The target is a cupin domain-containing protein from Actinomycetes: MAEPRLFLTEPAICLSAAGGVQIATPPRLNLIVGTQLMAVKLVLPAGFDHPWHNHPEHESMGVVVRGRVRMRIGDDDDIELGPGDVWHHPVGVYHSTHAPEEAWVVEMHSPLRPDLVGLQNKE

The starting binder is a nanobody, numbered sequentially: EVQLVESGGGLVQAGGSLRLSCAASGFTFSKKVMTWYRQAPGKEREWVAAITSEDITIYADSVKGRFTISRDNSKNTVYLQMNSLKPEDTAVYYCNVVIRDDSGDVTDYWGQGTQVTVSS

Predicted structure:
């Protein structure tokens, strides 16, 4: 029987840079990487802002665990999401996320995000 | 000291093939996810392919079916076999490893890059 997988990247990763680009409001994250998908738990600091962007080869779905986030997805109006609310970022669709106060979210990605998969590498 | 050294770039005609190598040292290679990126002139660096320690491979849609990433743990080397090359594949190709310490702090390590030029 395979061992269960947990959020095993302890301590949480401070993502101050990704792909060589600095992140001004770095989130802290834990991740689990499977074969076809991965899950990322994110703690978004107050004032977190991830501006308008897309992922041309990946989609994600997520859920708010604590706090609130504001999102814009594609051509839709801005929406506010609270605990239990779920979103979908379709492949290639532009989106943005803002957290005015600290928020906790879990986001699942498929296919695997190669810019994030390497974060499981420990010394 | 972590070091990544790419090789195998060059000039090739469209439809041709090249094999890139990245020799790694200064870390436990067999336990790490290894990644190839590329950067064309005037463009942002973009991800190309990754291979996990369990040999799970991941490809950008633009190279899927044409490029193959592989690793040889006995030589601490990751490879990128590039077939059916197109002028759009012209770029500097970089090997990358990301390593985090016990505090969760992350360091990106990059090689110097190897130029691939695909002529029409």
């Amino acid at each position: 029987m395979a061992e269960p997988r947990l959020f095993l990247t302890e301590p949480a990763i401070c993502l101050s840079a990704a792909g060589g680009v600095q992140i001004a409001t770095p989130p802290r994250l834990n991740l689990i990487v499977g074969t076809q998908l991965m899950a990322v738990k994110l703690v978004l600091p107050a004032g977190f802002d991830h501006p308008w962007h897309n992922h041309p080869e990946h989609e994600s779905m997520g859920v708010v665990v604590r706090g609130r986030v504001r999102m814009r997805i594609g051509d839709d109006d801005d929406i506010e999401l609270g605990p239990g609310d779920v979103w979908h970022h379709p492949v290639g669709v532009y989106h943005s996320t803002h957290a005015p106060e600290e928020a906790w979210v879990v986001e699942m990605h498929s296919p695997l995000r190669p810019d994030l998969v390497g974060l499981q590498n420990k010394e | 000291e972590v070091q990544l050294v790419e090789s195998g770039g060059g000039l090739v005609q469209a439809g041709g093939s090249l094999r890139l190598s990245c020799a790694a040292s200064g870390f436990t290679f067999s336990k790490k996810v290894m990644t190839w990126y590329r950067q064309a002139p005037g463009k942002e660096r973009e991800w190309v392919a990754a291979i996990t320690s369990e040999d799970i491979t991941i490809y950008a849609d633009s190279v899927k079916g044409r490029f193959t990433i592989s690793r040889d743990n006995s030589k601490n080397t990751v490879y990128l076999q590039m077939n059916s090359l197109k002028p759009e594949d012209t770029a500097v190709y970089y090997c990358n490893v990301v390593i985090r310490d016990d505090s969760g702090d992350v360091t990106d390590y990059w090689g110097q890059g190897t130029q691939v030029t695909v002529s029409s």

All structures and binding outcomes are computed predictions, not measurements.

Round 1 combines p.Arg100Gly and p.Gly104Thr in the binder's CDR3. Arg100 lies against target Thr9, Ile13 and Lys122 and hydrogen-bonds to the backbone of Leu119, Asn121 and Glu123. Gly104 pairs backbone to backbone with target Cys14. What follows for predicted binding is impairment. No reliable complex emerges, possibly because glycine removes packing and loosens the loop, or because threonine crowds it.

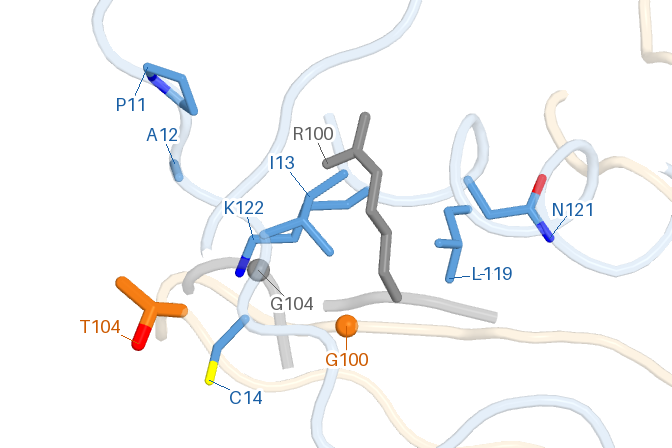
Mutations p.Arg100Gly and p.Gly104Thr, with old side chains gray, new ones orange and target residues, including Ile13, Cys14 and Lys122, blue. Here and below, any dashes link polar atoms that lie close in one sampled model; the text goes by what most predictions agree on, which may be fewer bonds.

Round 2 makes p.Ile56Val in CDR2 and p.Asp101Gly and p.Asp102Ile in CDR3. Ile56 grazes target Thr35 and Leu112, Asp101 meets the target's like-charged Glu123, and Asp102 brushes its Pro11. What the mutations do, basically, is reduce modelled binding. The binder's placement is uncertain, and added loop flexibility may outweigh any relief of repulsion.

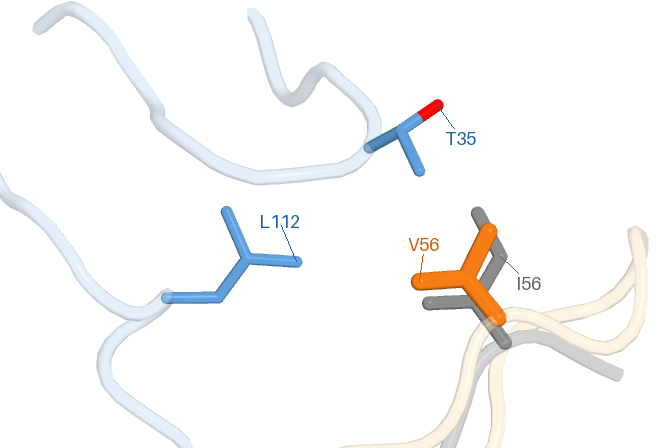
Mutation p.Ile56Val beside target Thr35 and Leu112.

Round 3 tries p.Arg100Ser and p.Gly104Arg, at the contacts with target Ile13, Cys14 and Asn121 to Glu123. If these are made, binding is predicted to be poorer. New contacts cannot be assigned, but serine lacks arginine's reach, and position 104 may have little room.

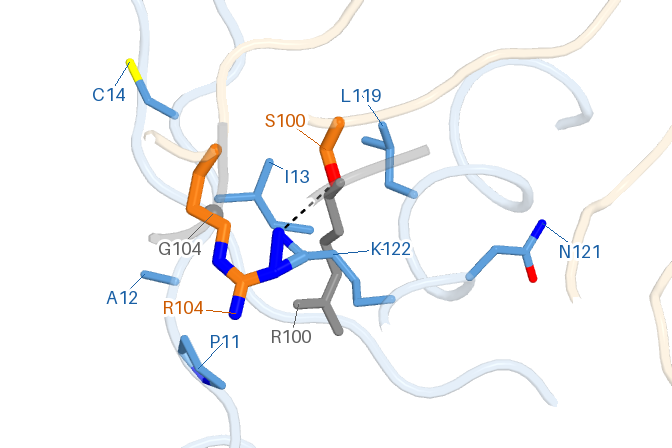
Mutations p.Arg100Ser and p.Gly104Arg near target Ile13, Cys14 and Lys122.

Round 4 pairs p.Arg100Tyr with p.Val106Pro, replacing CDR3 residues that both touch target Leu119. What follows is a loss of predicted binding. The variant has no dependable docking position; the ring may fit badly, or proline may distort the loop.

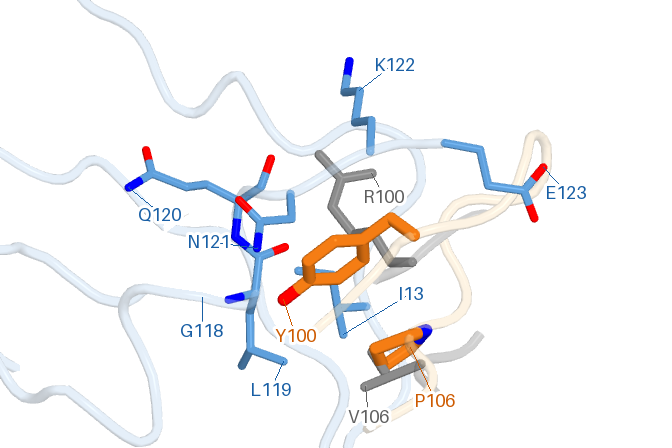
Mutations p.Arg100Tyr and p.Val106Pro, overlaid on the incumbent's pose, near target Ile13, Leu119 and Lys122.

Round 5 introduces p.Val33Ile, p.Asp101Ile and p.Asp102Asn. Val33, in CDR1, rests on target Val117 and Gly118 and bonds through its backbone to Asn121, while the aspartates adjoin target Glu123 and Pro11. In essence, the set lowers expected binding. Without a trustworthy pose, the responsible mutation cannot be identified.

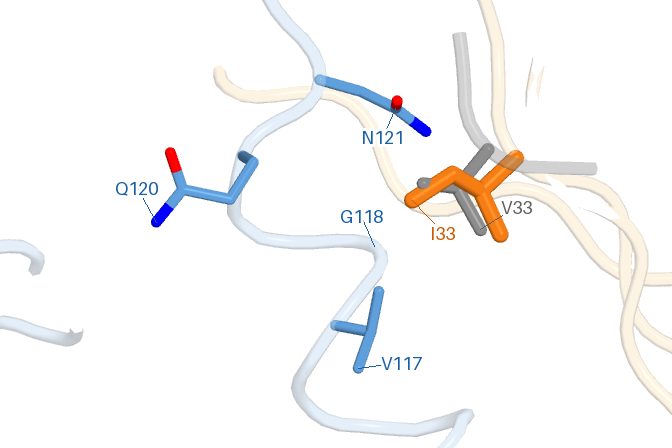
Mutation p.Val33Ile beside target Val117, Gly118 and Asn121.

Round 6 applies p.Arg100Gln, p.Ser103Lys and p.Gly104Leu. Ser103 skims target Pro11, Ala12 and Arg28, and the other two sites meet target Ile13 and Cys14. With these changes, binding is expected to be weaker. The interface is unresolved, and losing Arg100 or Gly104 is again a plausible cause.

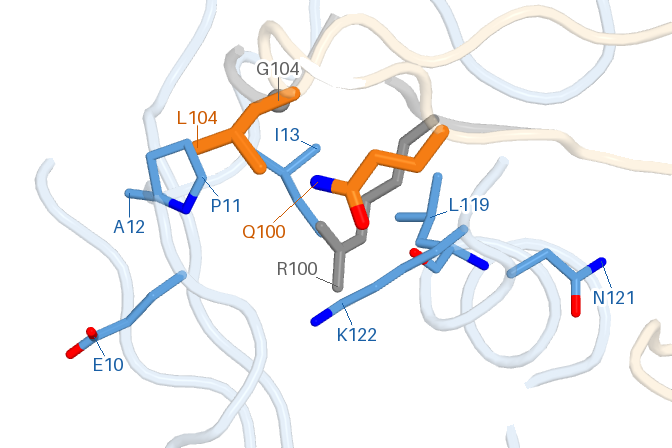
Mutations p.Arg100Gln and p.Gly104Leu, overlaid on the incumbent's pose, near target Pro11, Ile13 and Lys122.

Round 7 makes p.Ile99Leu and p.Arg100Lys, at neighbouring CDR3 residues that both contact target Glu123. The computed consequence is impairment, so the starting design remains the incumbent. No convincing arrangement appears, suggesting that positive charge alone cannot replace arginine, or that position 99 prefers isoleucine's shape.

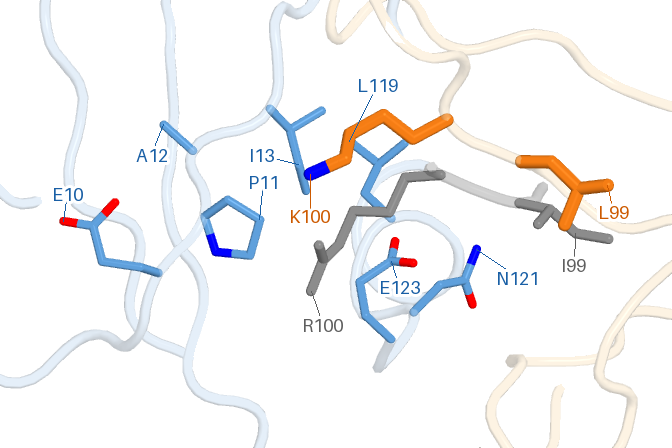
Mutations p.Ile99Leu and p.Arg100Lys near target Ile13, Asn121 and Glu123.

Round 8 combines p.Val33Ile and p.Val106Ile, where the valines rest on target Val117 and Gly118, and on Leu119, respectively. What the pair does is boost predicted binding greatly, and the variant becomes the incumbent. Both isoleucines keep those contacts, while binder framework residues join in: Tyr37 on target Gly19, and Trp110 on target Gly19 and Gly20. Slightly larger hydrophobic side chains may seat the binder more snugly. Since p.Val33Ile also appears in round 5, it does not guarantee a gain.

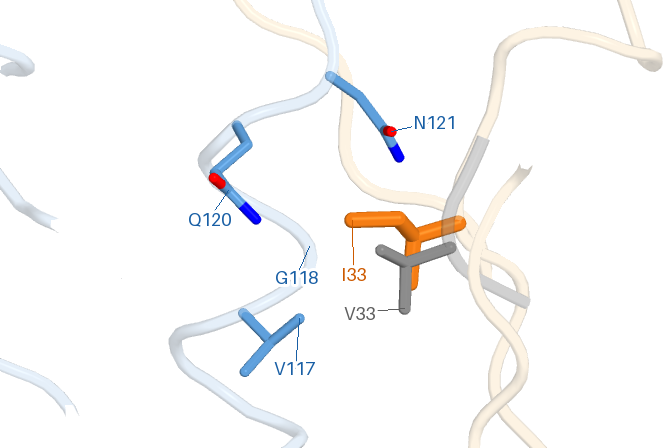
Mutation p.Val33Ile with target Val117, Gly118, Gln120 and Asn121.

Round 9 tests p.Lys32Gln and p.Ile58Leu. Lys32, in CDR1, leans on target Asn121 and bonds to the Lys122 backbone; Ile58, in CDR2, touches target Leu112. If both are made, predicted binding is far poorer. No firm pose is found, perhaps because glutamine cannot match lysine's reach or charge, although leucine may also fit less well.

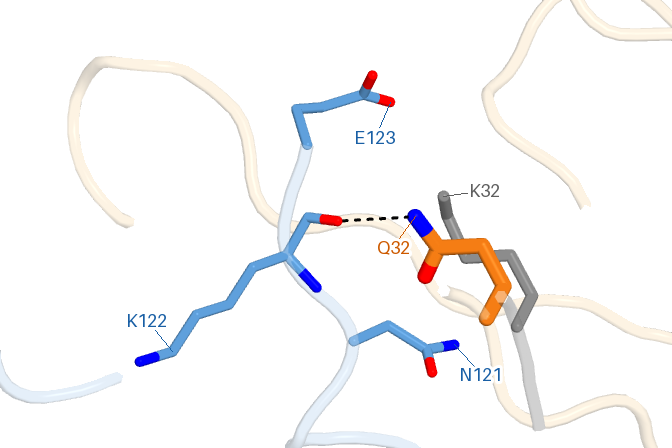
Mutation p.Lys32Gln beside target Asn121, Lys122 and Glu123.

Round 10 joins p.Asp55Gly to the reversion p.Ile106Val. Asp55, in CDR2, has no consistent target partner, whereas Ile106 meets target Leu119. What follows in the model is severe impairment. The loss of a defined complex is consistent with a role for isoleucine's extra bulk, but glycine could instead unsettle CDR2.

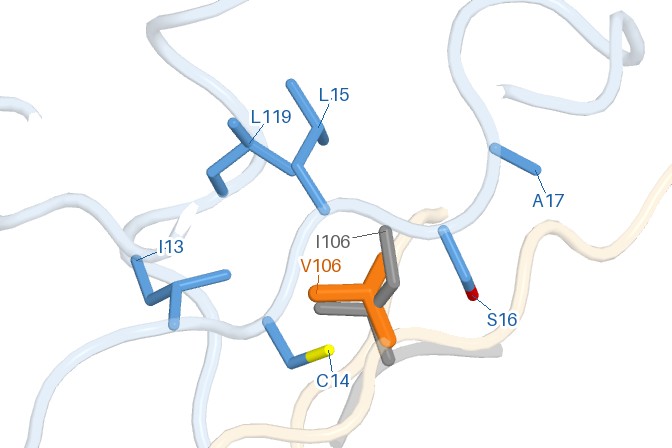
Mutation p.Ile106Val near target Leu15 and Leu119.

Round 11 makes p.Lys32Gln and p.Gly104Ile, replacing residues bonded to the target backbone at Lys122 and Cys14. Basically, they cut predicted binding sharply. The new contacts are uncertain, though a branched side chain may hinder the backbone pairing that glycine allows, and the loss of lysine is shared with round 9.

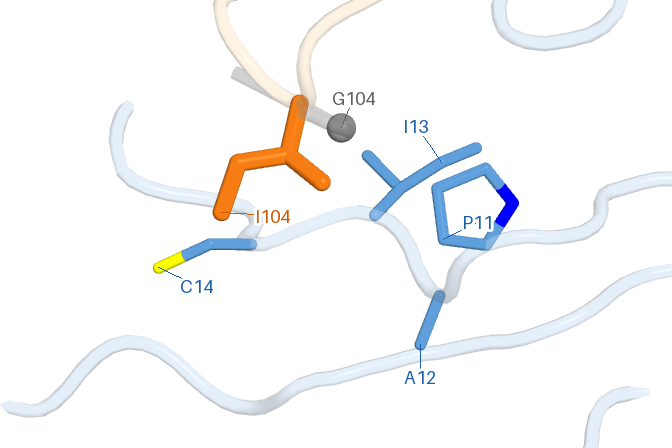
Mutation p.Gly104Ile beside target Pro11 to Cys14.

Round 12 introduces p.Ile58Tyr and p.Asp108Glu. Ile58 sits against target Leu112, and Asp108, in CDR3, bonds to the backbone of target Gly20. With both in place, binding is predicted to be better, and this design becomes the incumbent. Tyr58 spans target Leu112, Pro114 and Val117. Glu108 lies along target Ala17 and Ala18 and bonds to the backbone of Gly19 and Gly20. Elsewhere, binder Trp47 gains target Asp115, binder Ile106 trades target Leu119 for Leu15, and binder Arg100 loses its bond to Leu119. The ring probably covers more hydrophobic surface and the longer acid probably reaches backbone amides more easily, but their contributions are not separated.

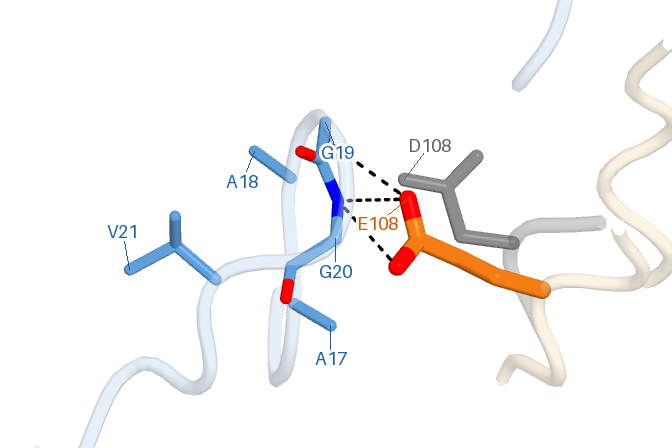
Mutation p.Asp108Glu beside target Ala17 to Val21.

Round 13 applies p.Asp102Leu and p.Glu108Gln, altering a glancing contact with target Pro11 and the contacts with target Ala17 to Gly20. What follows is a large drop in computed binding. No credible pose remains. The target's backbone amides may prefer a charged acceptor, or leucine may be unsuited to the interface edge.

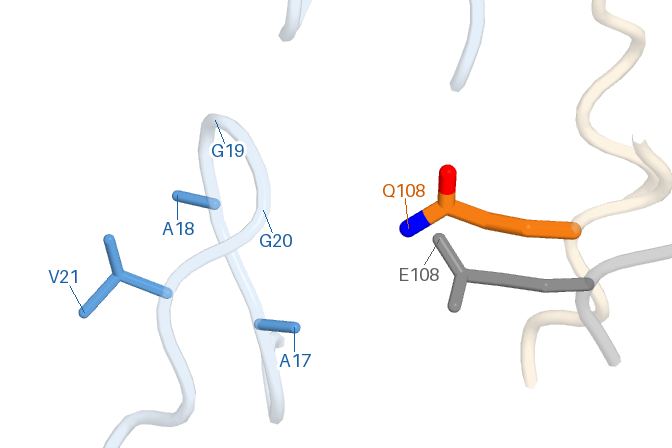
Mutation p.Glu108Gln beside target Ala17 to Val21.

Round 14 combines p.Lys32Asn, p.Ile33His and p.Ile99His. The outgoing residues together contact target Val117, Gly118 and Asn121 to Glu123. What this does is greatly weaken expected binding. The binder cannot be placed reliably; polar rings may substitute poorly for aliphatic packing, and asparagine may be too short.

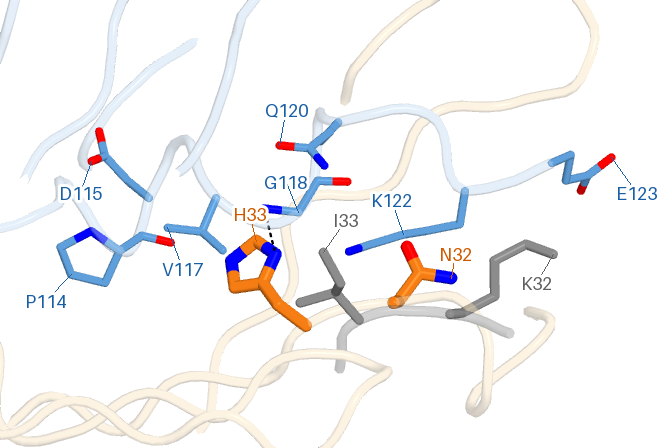
Mutations p.Ile33His and p.Lys32Asn near target Val117, Gly118 and Lys122.

Round 15 makes p.Lys31Asn in CDR1 and p.Val98Thr and p.Asp102Ser in CDR3. Lys31 grazes target Asn121, to which the Val98 backbone bonds, and Asp102 brushes target Pro11. If these are made, binding is expected to be better, and all three are kept. Asn31 and Thr98 preserve the earlier contacts, while Ser102 also lightly touches target Glu123. Removing a negative charge near that glutamate may help, but the contacts do not explain the gain.

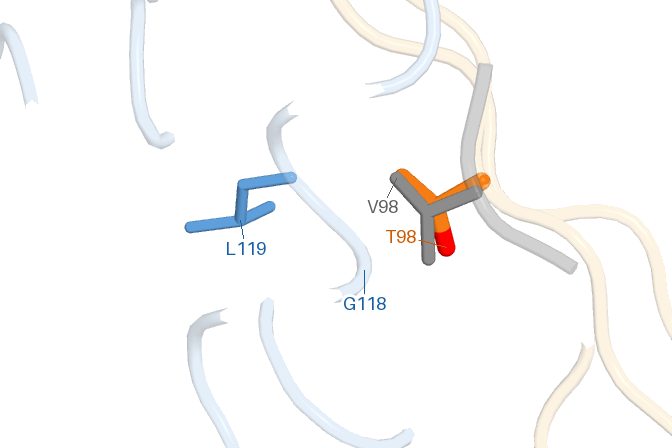
Mutation p.Val98Thr near target Gly118 and Leu119.

The best design overall, predicted to bind far better than the start, carries p.Lys31Asn, p.Val33Ile, p.Ile58Tyr, p.Val98Thr, p.Asp102Ser, p.Val106Ile and p.Asp108Glu: EVQLVESGGGLVQAGGSLRLSCAASGFTFSNKIMTWYRQAPGKEREWVAAITSEDITYYADSVKGRFTISRDNSKNTVYLQMNSLKPEDTAVYYCNVTIRDSSGDITEYWGQGTQVTVSS

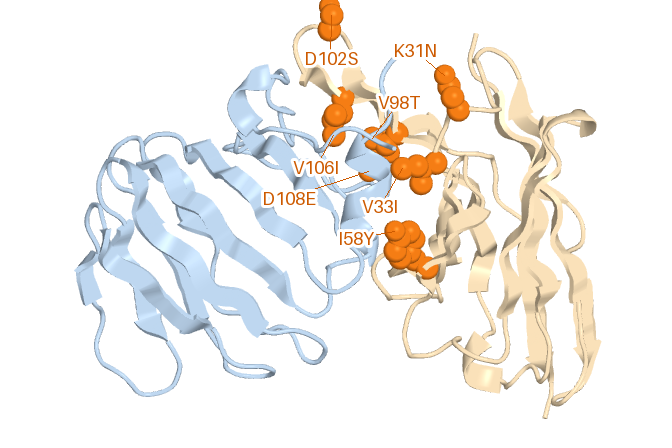
The final complex, with the target pale blue, the binder pale orange and side chains that differ from the start as orange spheres.

Against this target, the predictions favor hydrophobic packing combined with hydrogen bonds to the target's backbone. In the confidently modelled final interface, binder Ile33 and Tyr58 cover the target patch around Leu112, Pro114, Val117 and Gly118, and binder Ile106 meets target Leu15. The target's Ala17 to Gly20 loop takes a long acidic side chain at binder position 108, supported by the framework aromatics Tyr37 and Trp110. Small polar residues are accommodated at binder positions 31, 98 and 102.

The predictions also favor keeping binder Lys32, Ile99 and Arg100 along the target's C-terminal tail, where the arginine additionally forms a salt bridge to target Glu10, and keeping binder Gly104 against target Cys14. Variants that replace any of these, or binder Asp101, fare worse, as do those with histidine at 33, proline at 106 or glutamine at 108. Because every mutation comes with others, these preferences are inferences from combinations.